Talking through a minibinder for a UbiC transcription regulator-associated domain protein

Our target was the UbiC transcription regulator-associated domain-containing protein from Cupriavidus pauculus, or possibly one domain of it.

Target sequence: MIEQTVGVTVGDIKQTIGATTIRGDMARRLLVEPGVAGLKINRTYLDDAKKPLLITANTYPADKVRFTFWMHRAPKSG

Starting binder sequence: MRRVLREVVKVELAPDLPFLIVDAFGIPLVVPLRRDGPRVRAVEPRPGVRVRLERRPDGYLAEVEREEA

Folding the sequences together gives this model.
Amino acid sequence: MIEQTVGVTVGDIKQTIGATTIRGDMARRLLVEPGVAGLKINRTYLDDAKKPLLITANTYPADKVRFTFWMHRAPKSG
Amino acid sequence: MRRVLREVVKVELAPDLPFLIVDAFGIPLVVPLRRDGPRVRAVEPRPGVRVRLERRPDGYLAEVEREEA
């Protein structure tokens, strides 16, 4: 766990995933041709008091990363 | 010849935290930060992963680099 490694308690993590087109300076930094598809992942890490600790925006070339999620069907309303 | 994979992390809120969290191509890594006066640099979190920090007005821009085997 991240908090065990650095001694900080992380509560909730808000994550938003989106597609983007990589251009300009970002394309140079990512070592890709301008115009290729990218994956942008935004995270807000909250502490146990629900205050933001860290806000990140990660950009990856789309063909270099995959993210897999398991979704559990909840019995609550349906 | 060597090939490198790169991701870019924009960090918007990192008040005096001694670390960053990056997702180096599916591996979440804690990247220790070291302060040297007004400069902050990333400590290599594991062999073969390099992190270069660039200070921005609103935080940091981290380039995370990994060699393909």

Everything here was computed, not measured: the structures are predictions, and each binding verdict was derived from the interfaces they show.

The first round paired two substitutions in the starting design, Lys10Val/Glu63Asp. Our model estimated that the pair strongly diminished binding, so the starting design stayed the incumbent. Lys10, on the binder's first strand, had shared a backbone hydrogen bond with target Ala57, while Glu63, on the last strand, had packed on target Arg29 and formed a salt bridge with it. With both changed, the model could not place the binder reliably, so the new contacts can't be read, nor the blame divided.

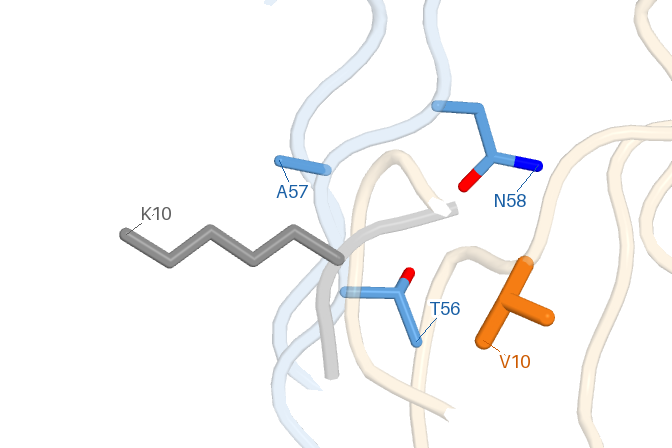
Lys10Val, with the variant laid onto the earlier design's pose: old side chain gray, new one orange, and target residues Thr56, Ala57 and Asn58 blue. Dashes in these pictures mark polar contacts in a single prediction; the text follows the consensus of the predictions, so the two can differ.

Next came Glu63Asp by itself. For the binder in complex with the target, this was predicted to be an affinity-neutral change, and it was not carried forward. Asp63 kept both the packing and the salt bridge with target Arg29, probably because the negative charge was preserved. That shifted suspicion for the previous round towards Val10.

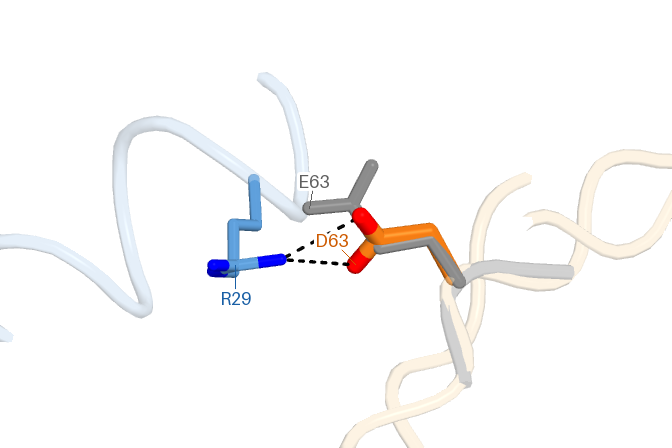
Glu63Asp beside target residue Arg29.

We then turned to the start of the first strand. Introduce Leu5Ala and what you got was, by prediction, no real shift in binding; the incumbent stood. Leu5 had packed on target Lys64, and Ala5 made no lasting contact. Nearby, binder Ala14 gained packing and a backbone hydrogen bond at target Leu53, while Glu12 and Leu13 lost packing on Ile55, and Leu13 also came off Pro52. Leu5's contact with a lysine was probably worth little.

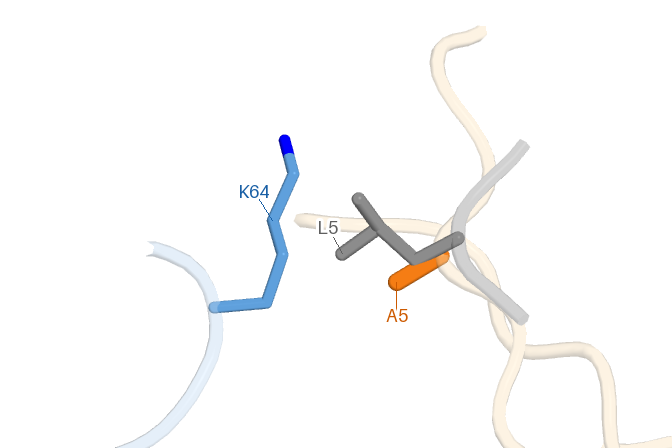
Leu5Ala beside target residue Lys64.

Back at position 10, the substitution was Lys10Pro. Our model estimated that it strongly diminished binding, and it was dropped. Lys10 had paired through its backbone with target Ala57; for Pro10 there was no trustworthy pose. A likely reason is that proline has no backbone hydrogen to offer and fits poorly within a strand.

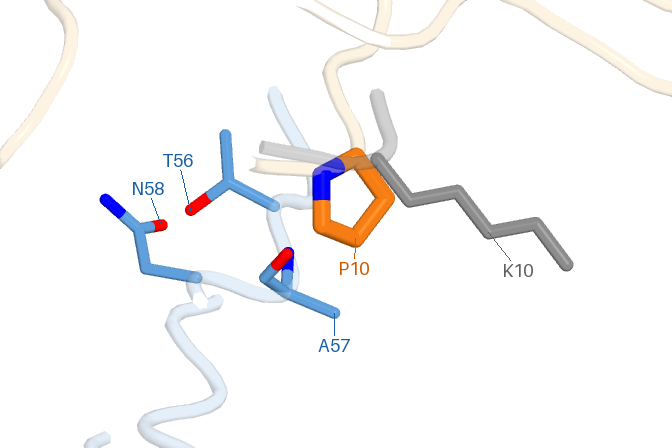
Lys10Pro, with the variant laid onto the earlier design's pose, near target residues Thr56, Ala57 and Asn58.

Position 63 returned with Glu63Gln. In the modelled complex this was an affinity-neutral change, and the incumbent held. Gln63 is uncharged, so the salt bridge with target Arg29 was gone and only a glancing touch remained. Binder Glu54 also bridged to Arg29, which may be why the loss was tolerated. Elsewhere, Leu13 swapped its packing on Pro52 and Ile55 for Leu54, Asp23 gained packing on Arg43, and Glu12 lost Ile55.

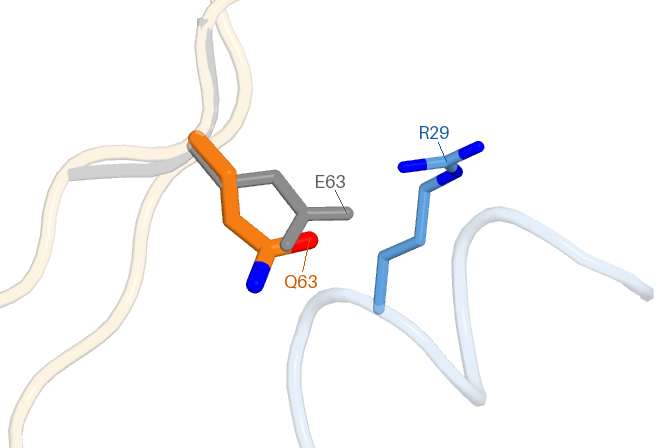
Glu63Gln beside target residue Arg29.

The following round joined two first-strand substitutions, Val8Thr/Leu13Val. Introduce them together and what you got was a predicted decline in binding, so neither was kept. Val8 had packed on target Met26, Arg29 and Leu30 and paired through its backbone with Thr59; Leu13 had packed on Pro52 and Ile55, with its own backbone bond to Ile55. The variant's pose was unreliable. Less nonpolar surface is a plausible cause, but the two changes can't be separated.

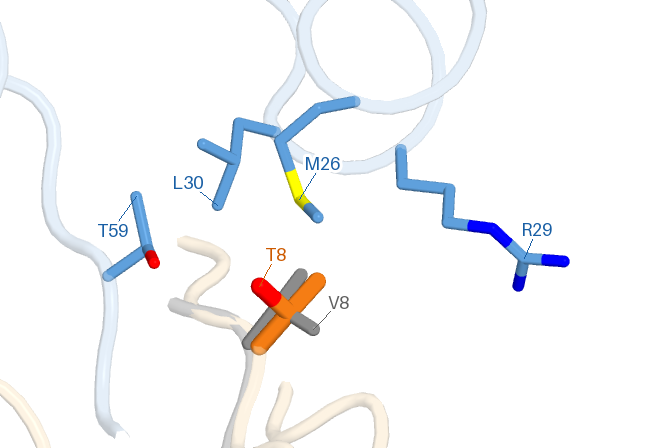
Val8Thr near target residues Met26, Arg29, Leu30 and Thr59.

One residue along, we had Glu7Ala. Our model estimated that it greatly boosted binding, and it became the new incumbent. Glu7 had hydrogen-bonded to target Asn58 and packed on Tyr60; Ala7 gave up the bond but kept the packing. Perhaps a small nonpolar residue simply suits a place against that aromatic ring better than a charged one. Asp23 also gained packing on Arg43 and Phe25 on Val65, while Glu12 and Leu13 lost packing around Ile55 and Pro52.

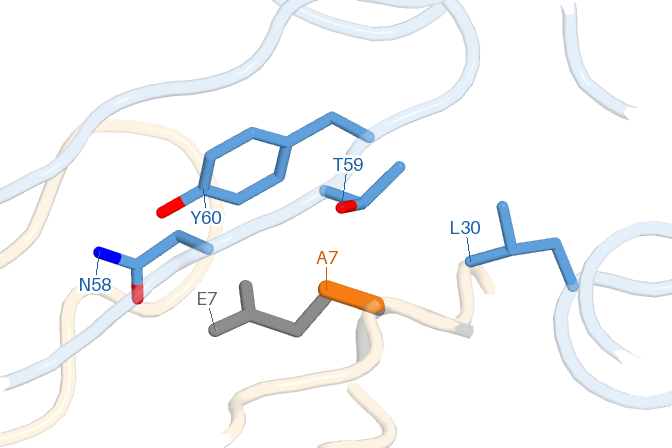
Glu7Ala near target residues Leu30, Asn58, Thr59 and Tyr60.

With Ala7 in place, the next substitution was Phe25Thr, in a loop. For the binder in complex with the target, it was predicted to be a strongly affinity-reducing change, and it was rejected. Phe25 had packed on target Tyr60, Lys64 and Val65. Thr25 came without a dependable pose; being small and polar, it probably could not replace the aromatic ring.

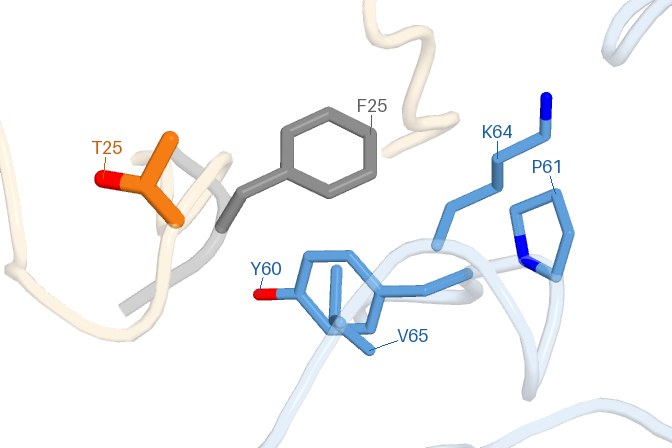
Phe25Thr near target residues Tyr60, Pro61, Lys64 and Val65.

Position 10 came round again, now as Lys10Asp. Introduce it and what you got was a predicted improvement in binding, and it joined Ala7 in the incumbent. The listed contact was unchanged: a backbone hydrogen bond with target Ala57. The contacts therefore don't explain the gain, though taking a positive charge away from a target rich in lysine and arginine may have helped.

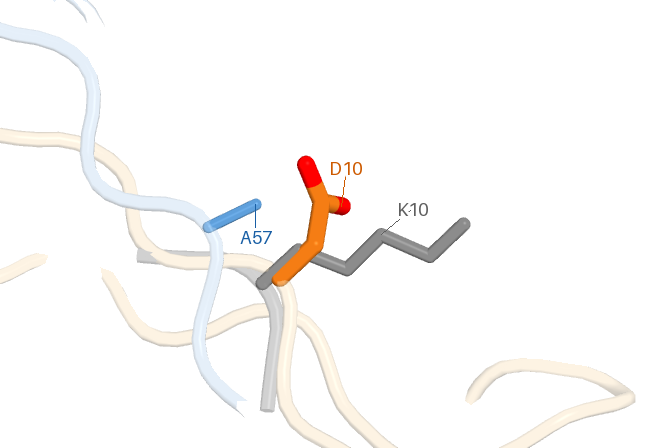
Lys10Asp beside target residue Ala57.

The next pair was Ile21Thr/Glu63Asp. Our model estimated that together they strongly diminished binding, so both were left behind. On the second strand, Ile21 had packed on target Ile2, Tyr45 and Leu54. Thr21 still packed on Ile2 and Leu54, and hydrogen-bonded to Tyr45 instead of packing on it. Asp63 kept its salt bridge with Arg29. The likelier culprit was the loss of nonpolar surface at 21, but a pair could not show that.

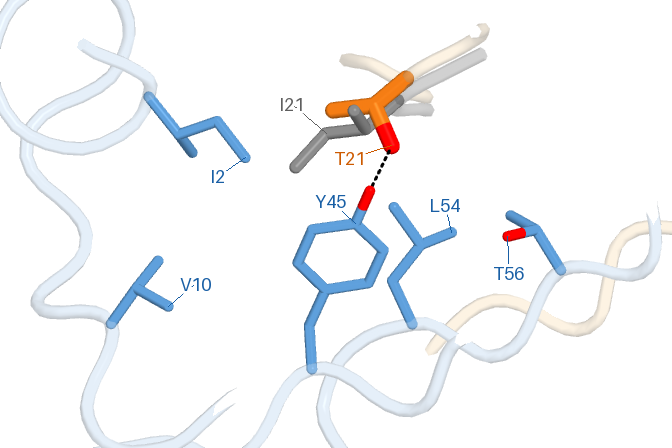
Ile21Thr near target residues Ile2, Val10, Tyr45, Leu54 and Thr56.

So the single substitution, Ile21Thr, was informative. On its own it was again predicted to be a strongly affinity-reducing change, and the incumbent was untouched. This time Thr21 packed on and hydrogen-bonded to Tyr45, and its backbone bonded to Asn58, but the packing on Ile2 and Leu54 had gone. Extra polar contacts evidently did not make up for isoleucine's greasy side chain in the model. Ala14 and Leu17 also lost contact with Leu53, although Glu12 and Leu13 regained packing on Ile55.

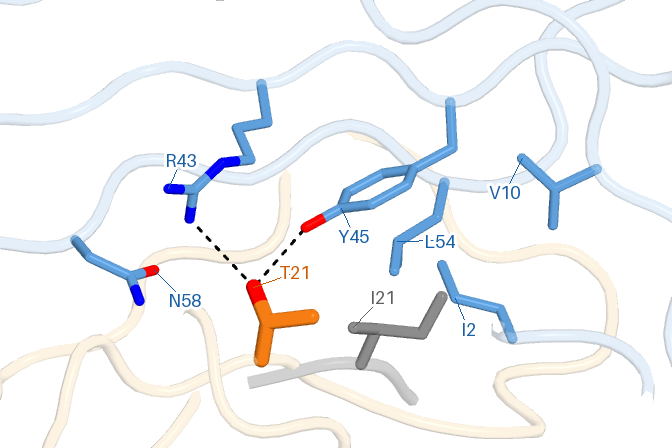
Ile21Thr near target residues Ile2, Val10, Arg43, Tyr45, Leu54 and Asn58.

We moved to Arg6Phe, on the first strand. Introduce it and what you got was a large predicted decline in binding; Arg6 stayed. Its side chain had hydrogen-bonded to the backbone of target Arg29 and packed on Arg29, Leu30 and Leu31. Phe6 could not be placed with confidence. Phenylalanine's side chain cannot make that hydrogen bond, which probably mattered.

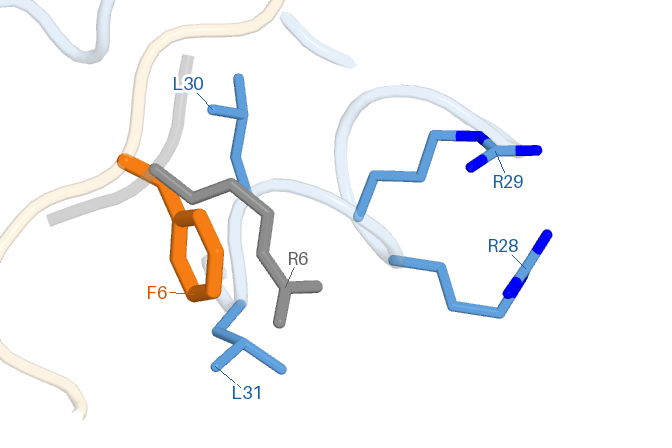
Arg6Phe near target residues Arg28, Arg29, Leu30 and Leu31.

Then came Ala7His/Glu12Leu. Our model estimated that the pair diminished binding, and it went no further. His7 still packed on target Tyr60, while Leu12 kept its backbone bond to Ile55 and added packing there. Leu13 gained contacts with Pro52 and Ile55, as Ala14 lost its own with Leu53. These contacts don't explain the decline, and the two substitutions can't be told apart.

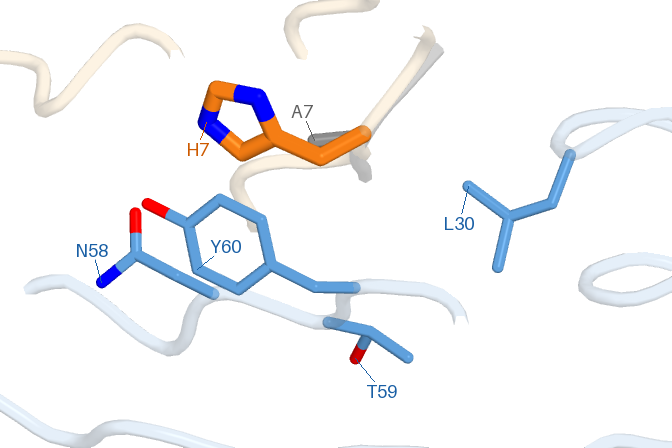
Ala7His near target residues Leu30, Asn58, Thr59 and Tyr60.

Arginine 6 was tested again in Arg6Ala/Val30Ile. In the modelled complex this was a strongly affinity-reducing change, so the incumbent remained. Arg6 had the contacts just described, and Val30, on the third strand, had packed on target Ile2. The pose was too uncertain to read. Alanine would lose arginine's polar group and its reach, consistent with the phenylalanine result, but Ile30 may have contributed.

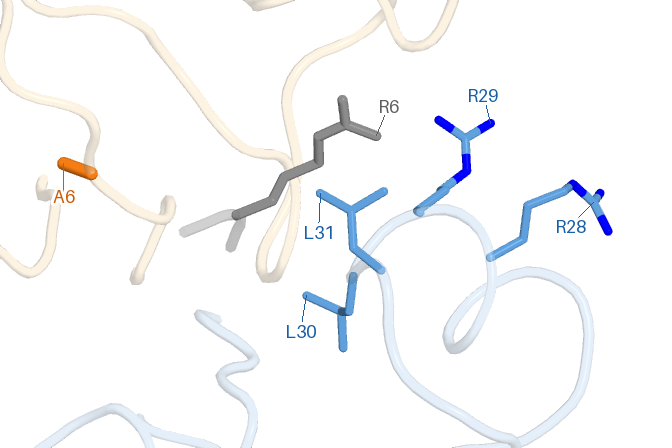
Arg6Ala, with the variant laid onto the earlier design's pose, near target residues Arg28, Arg29, Leu30 and Leu31.

The next round was Leu13Arg/Phe19Leu. Introduce both and what you got was a large predicted decline in binding, and neither was retained. Leu13 had only grazed target Leu53 and Leu54; Arg13 packed on Pro52 and Ile55 and hydrogen-bonded to both. Phe19 had packed on Val8, whereas Leu19 packed on Ile2. Ala14 lost Leu53 and Asp23 its packing on Arg43. More contacts at 13 did not rescue the pair; an added positive charge near a basic target may have hurt.

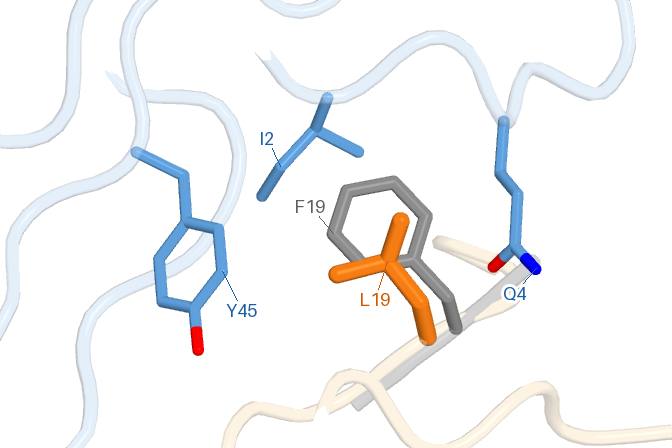
Phe19Leu, with the old binder laid onto the new pose, near target residues Ile2, Gln4 and Tyr45.

Asp10Gln followed. Our model estimated that it did not appreciably change binding, so Asp10 stayed. Gln10 kept the backbone bond with target Ala57. Since neutral glutamine did about as well as aspartate, shedding lysine's positive charge may have mattered more than gaining a negative one.

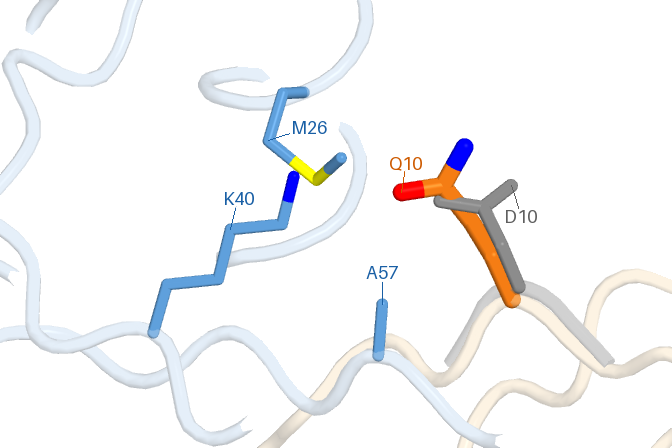
Asp10Gln near target residues Met26, Lys40 and Ala57.

Ile21Phe/Glu54Ser came next. For the binder in complex with the target, the pair was predicted to be an affinity-reducing change, and it was discarded. Phe21 packed on target Val10, Tyr45 and Leu54 but lost Ile2. Ser54 lost Glu54's salt bridge with Arg29, and Asp23 lost its contacts with Arg43. Losing paired charges could account for the decline, though the larger ring at 21 might share the blame.

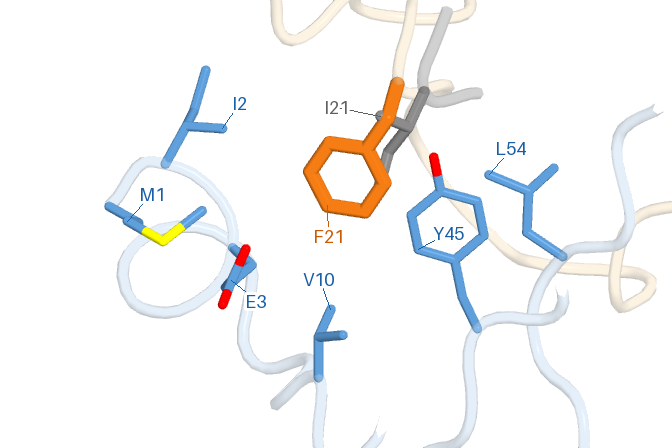
Ile21Phe near target residues Met1, Ile2, Glu3, Val10, Tyr45 and Leu54.

Then we tried Leu20Ile/Ala42Pro, on the second and fourth strands. Introduce the two and what you got was a predicted improvement in binding, and both entered the incumbent. Leu20 had barely met target Leu54; Ile20 packed on it. Position 42 made no lasting contact before or after. Asp23's backbone gained a hydrogen bond to Asn58, while its packing on Phe67 was lost. The new nonpolar contact at 20 may have helped, but Pro42 can't be ruled out.

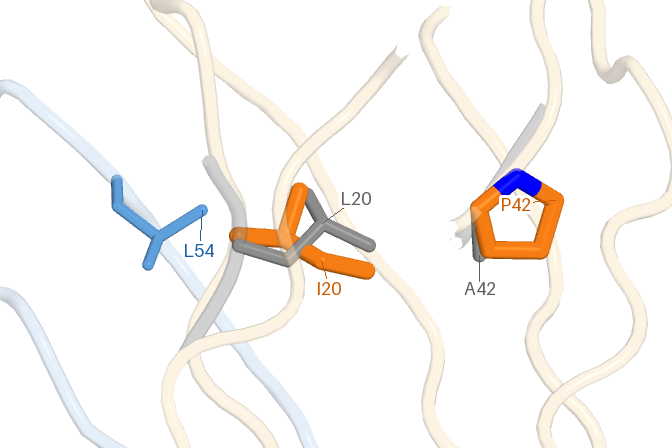
Leu20Ile/Ala42Pro, with target residue Leu54 shown.

That was the last round, and its incumbent was the overall best. It carried Glu7Ala, Lys10Asp, Leu20Ile and Ala42Pro, and was predicted to bind far better than the starting design.

Final binder sequence: MRRVLRAVVDVELAPDLPFIIVDAFGIPLVVPLRRDGPRVRPVEPRPGVRVRLERRPDGYLAEVEREEA

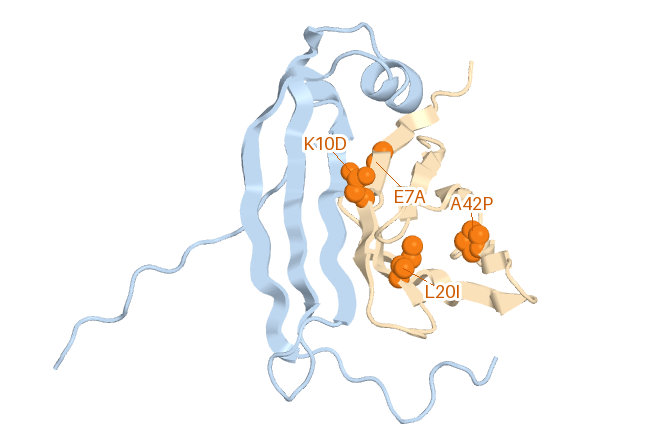
The whole final complex, target pale blue and binder pale orange, with the side chains that differ from the start as orange spheres.

So what did this target want from a binder? The predictions favored a first strand whose backbone pairs with target Ile55, Ala57 and Thr59. Along it, they favored arginine at 6, where both replacements fell sharply, one of them in a pair, and small, nonpolar alanine at 7 against Tyr60. At 10, aspartate or glutamine served equally well; proline is one to avoid, and valine looked poor in its only, paired test. Nonpolar side chains were favored at 21, where isoleucine clearly outdid threonine, and at 25, where phenylalanine covered Tyr60, Lys64 and Val65. Valine at 8 and isoleucine at 20 look sensible, but rest on paired tests. Acidic residues suit target Arg29 and Arg43: Asp23 and Glu54 are worth keeping, though neither was tested alone, while position 63 was forgiving. Above all, the predictions warned against trading nonpolar contact for polar bonds at 21, and against assuming that more contacts mean better binding.